A phenylalanine on one of the target's loops lies at the heart of this site, between a patch of nonpolar side chains and the exposed edge of a β-sheet. The target is a peptidyl-prolyl cis-trans isomerase from Myxococcota, possibly a single domain of it.

Target sequence: MSQSIAEGMVVGYRFTMIRREDGEELGGSPDGETDFYLHGAENIPPGLEAGLEGHKVGDKFQIDVDAAEGFGDRQDIEPIQVERSQFGEGDELEVGASVVAESDDGEPFLLFVVDFDDDKVVLDPNHPLAGVDLRFDVEVVSVRDATESEREHGHPHEGHHHHDH

Starting minibinder, 81 residues: MSERERRLEKLREVLRRALEKVERGEYDFDEFVEELREVFDDIQSVTVPVDGETLHLYVFLGKPDPFELYELQRFFERVRQ

Modelled complex:
């Protein structure tokens, strides 16, 4: 009996993520590989999860996800500039590099390198895809009930369940 | 299972354990960063002054993907409350 995607199920799917504004492919499941999430556990952006609800193995379809239900709206937060010399010479610093930061008062931040030159590095707290309206081309590969451990942990354990006697 | 999926599963488990520590009042940022090294290679540590404050930066040279970043951002939002 084919199960429909609902809360408490581990879902295997494949996807291509596309920027709706211009049709650019932004990423997706590697060739022939399946991604997994626990439905109802906030493992994936809410608009993507909602679009997968009720589908069955073998379904292929598109899900439009506005930024607010995707990787978030862009927040109006001023980027942080730091001196390039603070990073060691010979670093492989790149645009798109992720930075985990903590302030003096102990608040953690996630920052992203959005620009740099010989003098400065510019760090942006917005997710790289914040403010981006998306389309996901998806295929549902598997649907199963989560184990008790998966429900307790709030995420799938696909790499740990293939032991026979 | 792909290398991407294995890394995401490992990240989710690190974040689950860290959230338990937050709930118990035992969360420590330096400890959390050490656990992130289990998931992301080549973390660089830098201390920089910014506008009269000091930031402790840990740079991921491996570039987490958008979904890994989503998990991290939601975790930090939970820590900040």
């Amino acid at each position: 009996m084919s199960q429909s995607i609902a809360e408490g199920m581990v879902v295997g799917y494949r996807f291509t993520m596309i920027r709706r504004e211009d049709g650019e492919e932004l990423g997706g499941s590697p060739d022939g590989e399946t991604d997994f999430y626990l439905h109802g556990a906030e493992n994936i952006p809410p608009g993507l999860e909602a679009g997968l609800e009720g589908h069955k193995v073998g379904d292929k379809f598109q899900i439009d996800v506005d930024a607010a239900e995707g990787f978030g709206d862009r927040q109006d937060i001023e980027p942080i500039q730091v001196e390039r010399s603070q990073f060691g010479e010979g670093d492989e610093l790149e645009v798109g590099a992720s930075v985990v930061a903590e302030s003096d008062d102990g608040e953690p931040f996630l920052l992203f390198v959005v620009d740099f030159d010989d003098d400065k590095v510019v760090l942006d707290p917005n997710h790289p895809l914040a403010g981006v309206d998306l389309r996901f081309d998806v295929e549902v590969v598997s649907v199963r009930d989560a184990t008790e451990s998966e429900r307790e942990h709030g995420h799938p354990h696909e790499g740990h369940h293939h032991h026979d006697h | 299972m792909s290398e991407r999926e294995r890394r995401l599963e490992k990240l989710r488990e690190v974040l689950r354990r860290a959230l338990e520590k937050v709930e118990r009042g035992e969360y420590d940022f330096d400890e959390f960063v050490e656990e992130l090294r289990e998931v992301f290679d080549d973390i660089q540590s830098v201390t920089v002054p910014v506008d009269g404050e000091t930031l402790h930066l840990y740079v991921f040279l491996g570039k987490p993907d958008p979904f890994e970043l989503y998990e991290l951002q939601r975790f930090f939002e939970r820590v900040r409350q």

None of these binders was made or assayed, and all structures and binding effects are computed. The binder's third helix lay against that phenylalanine, target F71, while its second strand paired with target S98 to E102. Mutations always refer to the binder.

## Round 1: E5M/H56R/F67N

Binder E5 lay near the like-charged target D35, H56 paired with the backbone of target E102, and F67 nestled among target F15, I44, P45 and F71. In the model, the three mutations seemed to leave affinity intact and were not kept. M5 removed the repulsion and R56 added a salt bridge to E102, perhaps offsetting N67, which exchanged its nonpolar contacts for a hydrogen bond to D35.

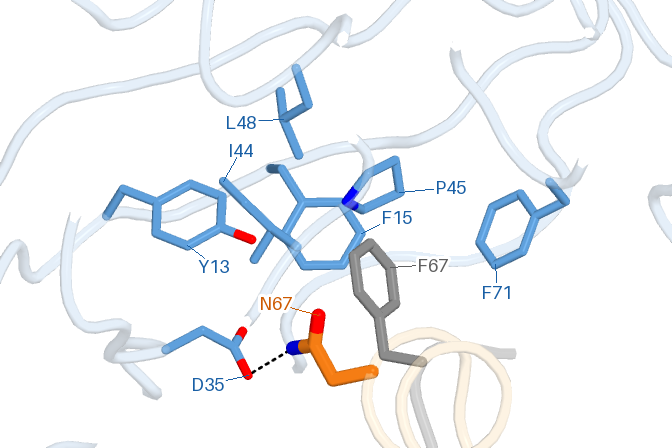
F67N near target F15, D35 and F71, with the old side chain gray, the new one orange and target residues blue. Dashes in these pictures mark polar contacts in a single prediction; some don't hold up in repeat predictions, and the text doesn't count them.

## Round 2: E5D

Binder E5 also packed on target F36 and hydrogen-bonded to its backbone. If tested, E5D was expected to come out level with the running best, which stayed. Aspartate kept both the hydrogen bond and the unfavorable charge near target D35.

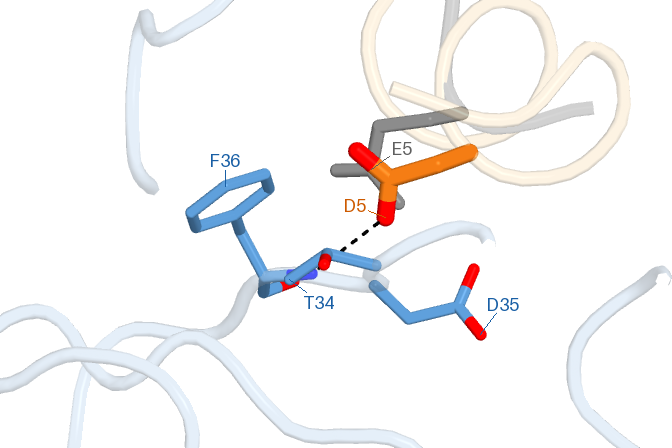
E5D beside target D35 and F36.

## Round 3: Y70L

Binder Y70 rested on target I44, P45 and F71. The Y70L variant was judged equivalent in predicted binding and set aside. Leucine lost I44 but still covered the other two, apparently enough to replace the ring.

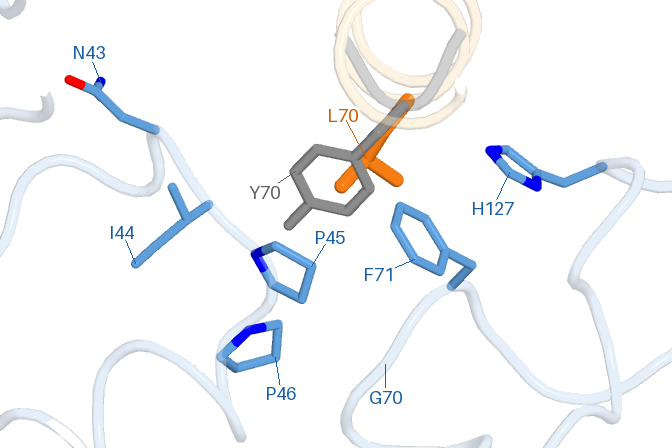
Y70L with target I44, P45 and F71.

## Round 4: V46Y

Binder V46, on the first strand, touched target Q86 and F87. The model indicated that V46Y would probably improve binding, and it became the running best. Tyrosine packed on F87 and hydrogen-bonded to target D91. A ring tipped with a hydroxyl plausibly suits this pairing of aromatic and acidic neighbors.

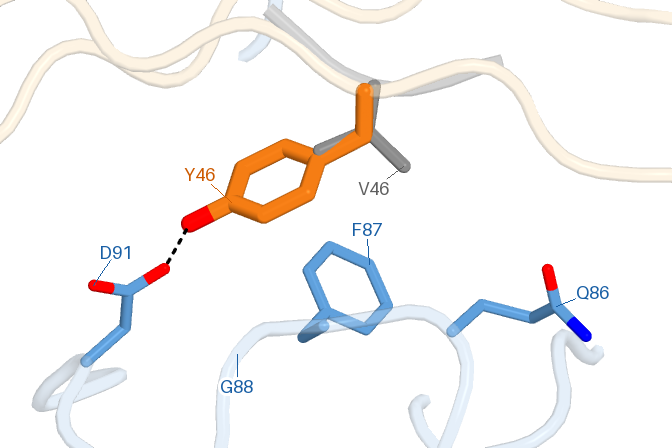
V46Y with target Q86, F87 and D91.

## Round 5: E9L/E13A/F29I/Y58P

Binder E9 and E13 hydrogen-bonded to target H160 and H155, F29 covered target V100, E102 and P108, and Y58 paired with the backbone of V100. The variant was flagged for a large drop in predicted affinity and discarded. Those hydrogen bonds disappeared, and I29 touched only E102. Proline has no amide hydrogen for strand pairing, making Y58P the likeliest cause, although it was not tried alone.

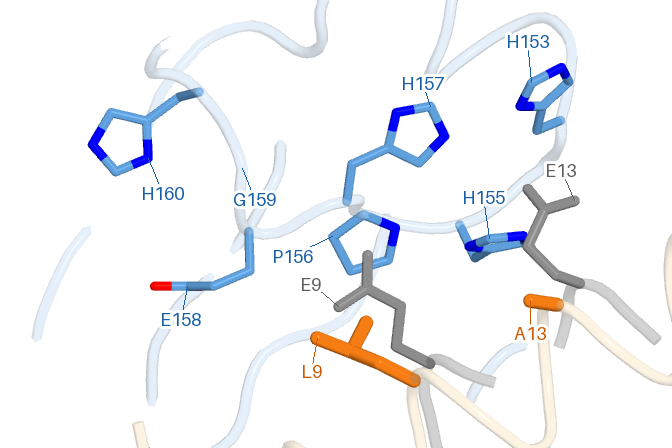
E9L and E13A near target H155, H157 and H160.

## Round 6: F29Q/T47I/L55Y/Y58L

Binder F29 and Y58 both packed on target V100, T47 grazed target Q86, and L55 touched target S103. The modelled interaction lost strength against the running best, which remained. Q29 hydrogen-bonded to target E102 but left V100 and P108, I47 still grazed Q86, Y55 reached target F109, and L58 preserved the strand pairing. Reduced nonpolar cover may have mattered, as may a lost hydrogen bond from binder T54 to target D104.

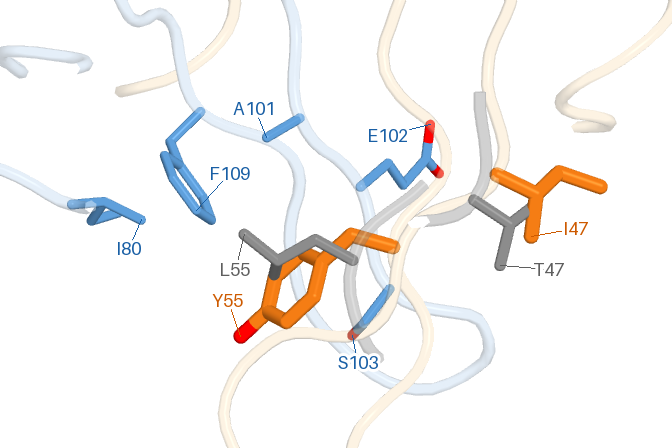
L55Y and T47I with target I80, S103 and F109.

## Round 7: E5Q/Y27M/Y46Q/L69F

Binder E5 lay on target F36, Y27 brushed target P108, Y46 engaged target F87 and D91, and L69 touched target F112 and P128. These mutations seemed to diminish predicted affinity and were dropped. Q5 shed the repulsive charge, M27 made no lasting contact, and Q46 retained both partners, while F69 spread onto target L110 and H127. The contacts do not explain the decline, though losing the ring at 46 or crowding at 69 might.

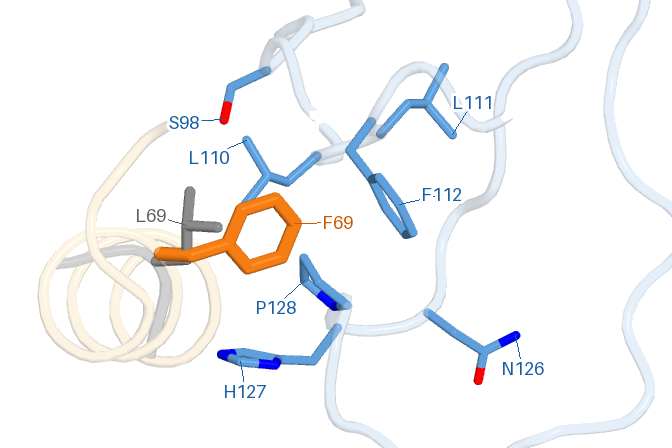
L69F among target L110, F112, H127 and P128.

## Round 8: R16L/F29L/F60W/V79A

Binder R16 touched target H153, F29 and V79 shared target P108, and F60 lay over target S98 and V100. In a test, the variant was expected to fall behind the running best, so it was rejected. L16 kept H153 and W60 added target V99, but L29 left V100 and A79 lost contact. Binder T54 also lost its backbone pairing with target D104. No single cause could be separated.

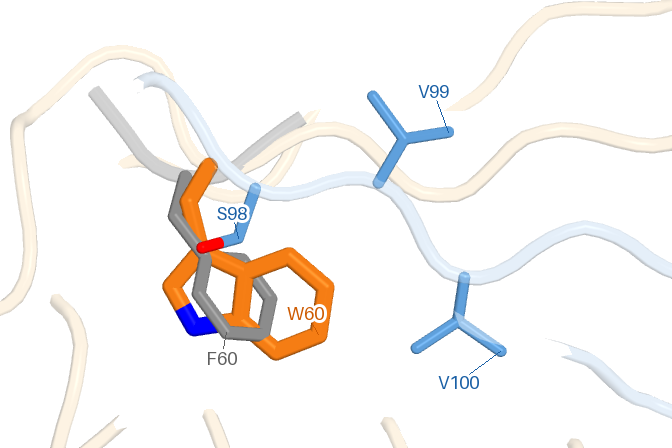
F60W over target S98, V99 and V100.

## Round 9: E5M/Y58F/Y70W/E71H

Binder E5 was still near target D35, Y58 paired with target V100, Y70 covered target I44, P45 and F71, and E71 hardly reached target N43. Compared with the running best, the variant's computed binding was judged better, and all four mutations were carried forward.

M5 packed on D35 and F36 without repulsion. W70 extended across target E42 and N43, and H71 hydrogen-bonded to the N43 backbone. F58 moved among target V82, F87, V99 and L123, suggesting a shifted strand. Broader packing and the removal of two acids facing an acidic target could both have helped.

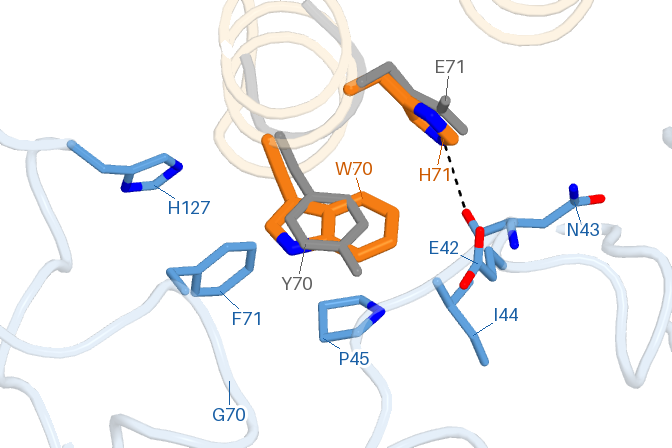
Y70W and E71H with target E42, N43, P45 and F71.

## Round 10: E9L

Binder E9 lay along target H157, E158 and H160. If E9L were made, the model suggested, binding would probably be unaffected, and it was not adopted. Leucine touched only target P156. This histidine-rich tail is probably mobile, so its contacts may be worth little.

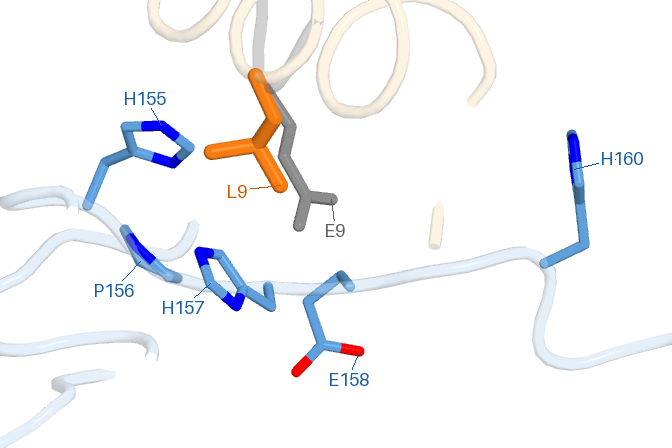
E9L near target P156, H157 and E158.

## Round 11: F29V/P49E/R80Q

Binder F29 spanned target V100 to E102 and P108, P49 skimmed target Q86, and R80 packed on target E107 and F109. Predicted affinity came back flat, leaving the running best in place. V29 retained only P108, E49 made a backbone hydrogen bond to Q86, and Q80 kept the arginine's bond to the P108 backbone. The large ring at 29 appeared dispensable here.

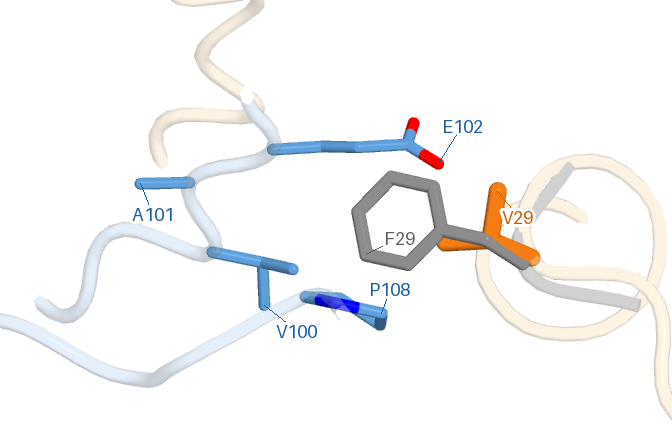
F29V with target V100, E102 and P108.

## Round 12: H56K/P64L/L69T

Binder H56 paired with target E102, P64 touched target S98, and L69 packed on target L110, F112 and P128. The interaction was predicted to gain strength, and this variant became the running best. K56 added a salt bridge to E102, L64 scarcely met S98, and T69 kept F112 while hydrogen-bonding to target H127. Binder F58 was again paired with target V100. Either new polar contact may have contributed, but neither was isolated.

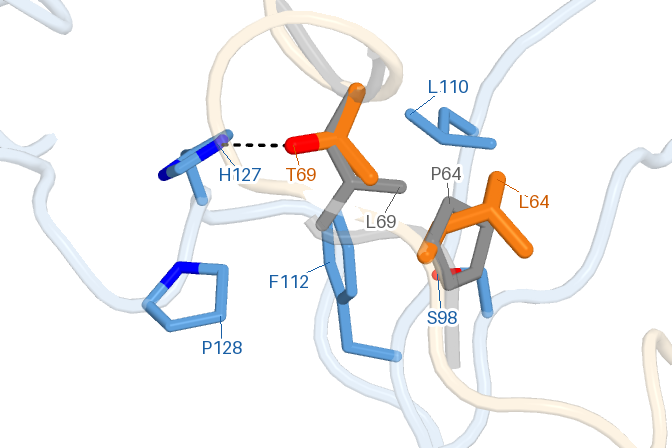
L69T and P64L with target S98, F112 and H127.

## Round 13: E9L/T47V/P49E

Binder E9 now touched target P156, P49 rested on target Q86, and T47 barely reached it. The mutations seemed to preserve modelled affinity and were not retained. L9 and V47 behaved like their predecessors, while E49 again bonded to Q86. These positions were probably too peripheral to matter much.

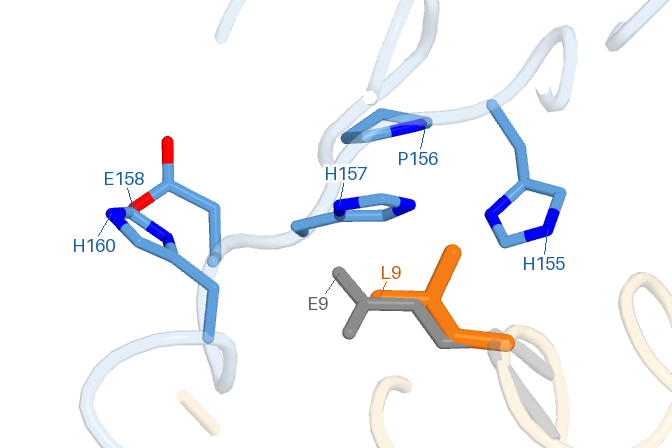
E9L beside target H155 and P156.

## Round 14: R80Q

Binder R80 packed on target E107 and P108 and hydrogen-bonded to the P108 backbone. R80Q was expected to test level with the running best, which stood. Glutamine gave up the packing but kept the bond, suggesting that positive charge was unnecessary.

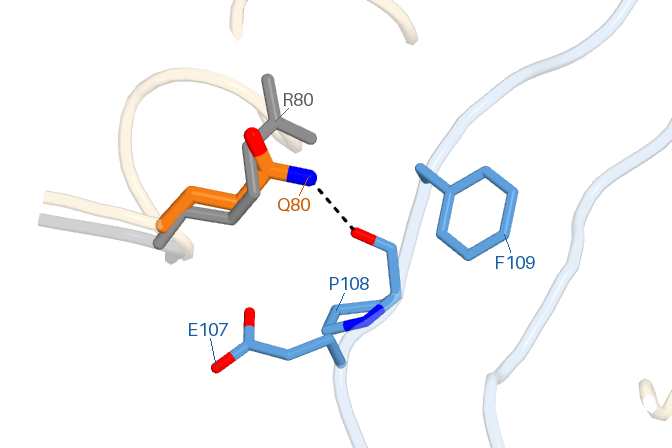
R80Q with target E107 and P108.

## Round 15: F29V/T47V/P49E

Binder F29 still covered target V100 to E102 and P108, with T47 and P49 beside target Q86. Predicted binding was judged equivalent, and the variant was passed over. V29 touched only E102, V47 remained marginal, and E49 bonded to Q86. The salt bridge from binder K56 vanished without evident cost, cautioning against crediting it for round 12.

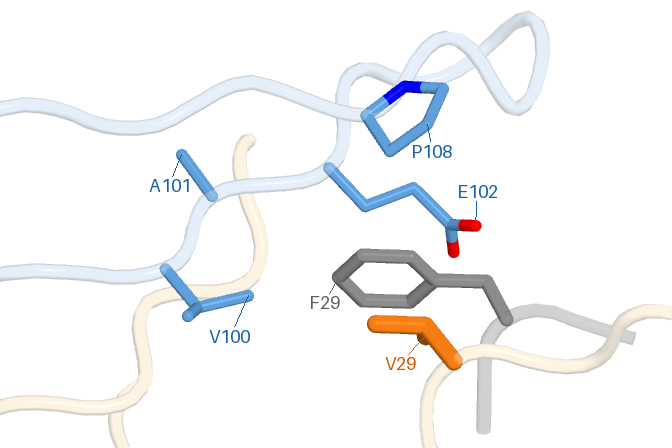
F29V near target A101, E102 and P108.

## Round 16: P49E

Binder P49 packed on target Q86. On its own, P49E would probably leave binding untouched according to the model, and it was not kept. Replacing proline frees an amide hydrogen, which may explain the new backbone bond to Q86, but binder T54 lost a bond to target D104.

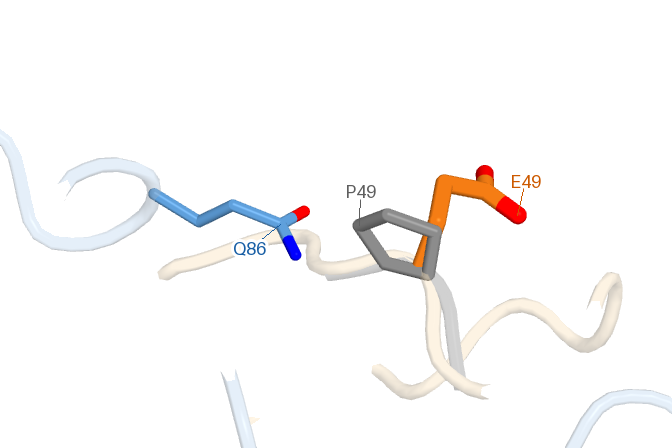
P49E beside target Q86.

## Round 17: E13R/F76L/V79A

Binder E13 hydrogen-bonded to target H155, F76 lay on target V100, P108 and F109, and V79 touched P108. No change in predicted affinity was flagged, and the running best held. R13 packed on H155, A79 withdrew, and L76 kept the ring's partners while adding target L110. Position 76 apparently did not need to be aromatic.

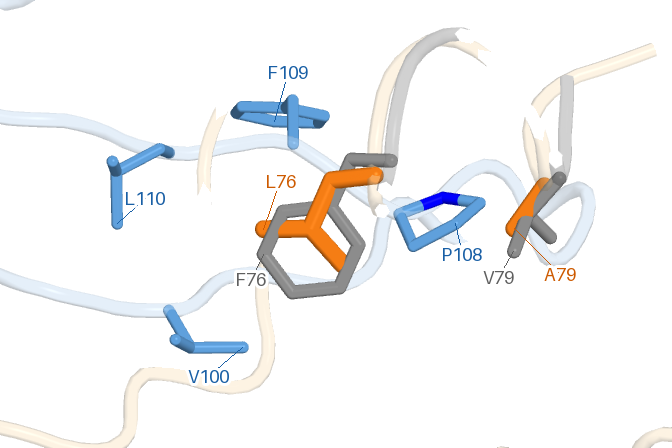
F76L and V79A with target V100, P108, F109 and L110.

## Round 18: M5R/L61F/Q73M

Binder M5 packed on target D35 and F36, L61 brushed target E92, and Q73 hydrogen-bonded to the backbone of target P125. The modelled interaction kept the strength of the running best, and the mutations were left out. R5 formed a salt bridge with target E158, F61 lay along target D91 to L93, and M73 traded its hydrogen bond for packing on target F71 and H127. Gains and losses may have cancelled.

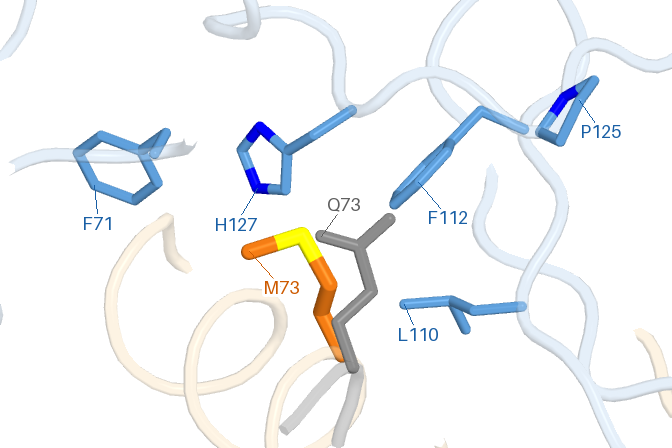
Q73M with target F71, P125 and H127.

## What the target wants

The overall best was the round 12 design, E5M/V46Y/H56K/Y58F/P64L/L69T/Y70W/E71H, with a confidently modelled interface and far better predicted binding than the start.

Final sequence: MSERMRRLEKLREVLRRALEKVERGEYDFDEFVEELREVFDDIQSYTVPVDGETLKLFVFLGKLDPFETWHLQRFFERVRQ

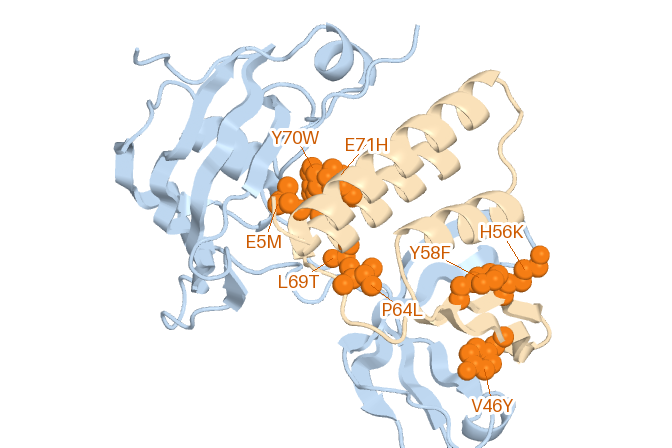
The final complex, with the target pale blue, the binder pale orange and mutated side chains as orange spheres.

The predictions favored binder residues 54 to 60 pairing with the target's strand edge, with nonpolar side chains over target V99 and V100. They also favored tyrosine at binder 46, against target F87 and D91, the only gain traced to a single mutation.

On the third helix, the favored set was tryptophan at 70 over target P45 and F71, histidine at 71 by target N43, threonine at 69 by target H127, and a nonpolar residue at 76. Methionine at 5 and lysine at 56 suited the target's acids, although these too arrived in groups.

Binder positions 9, 49 and 80 tolerated substitution, and extra contacts alone did not ensure a predicted gain. The predictions argued most strongly against proline within the pairing strand, and more tentatively against removing the ring at 46 or placing a bulky ring at 69.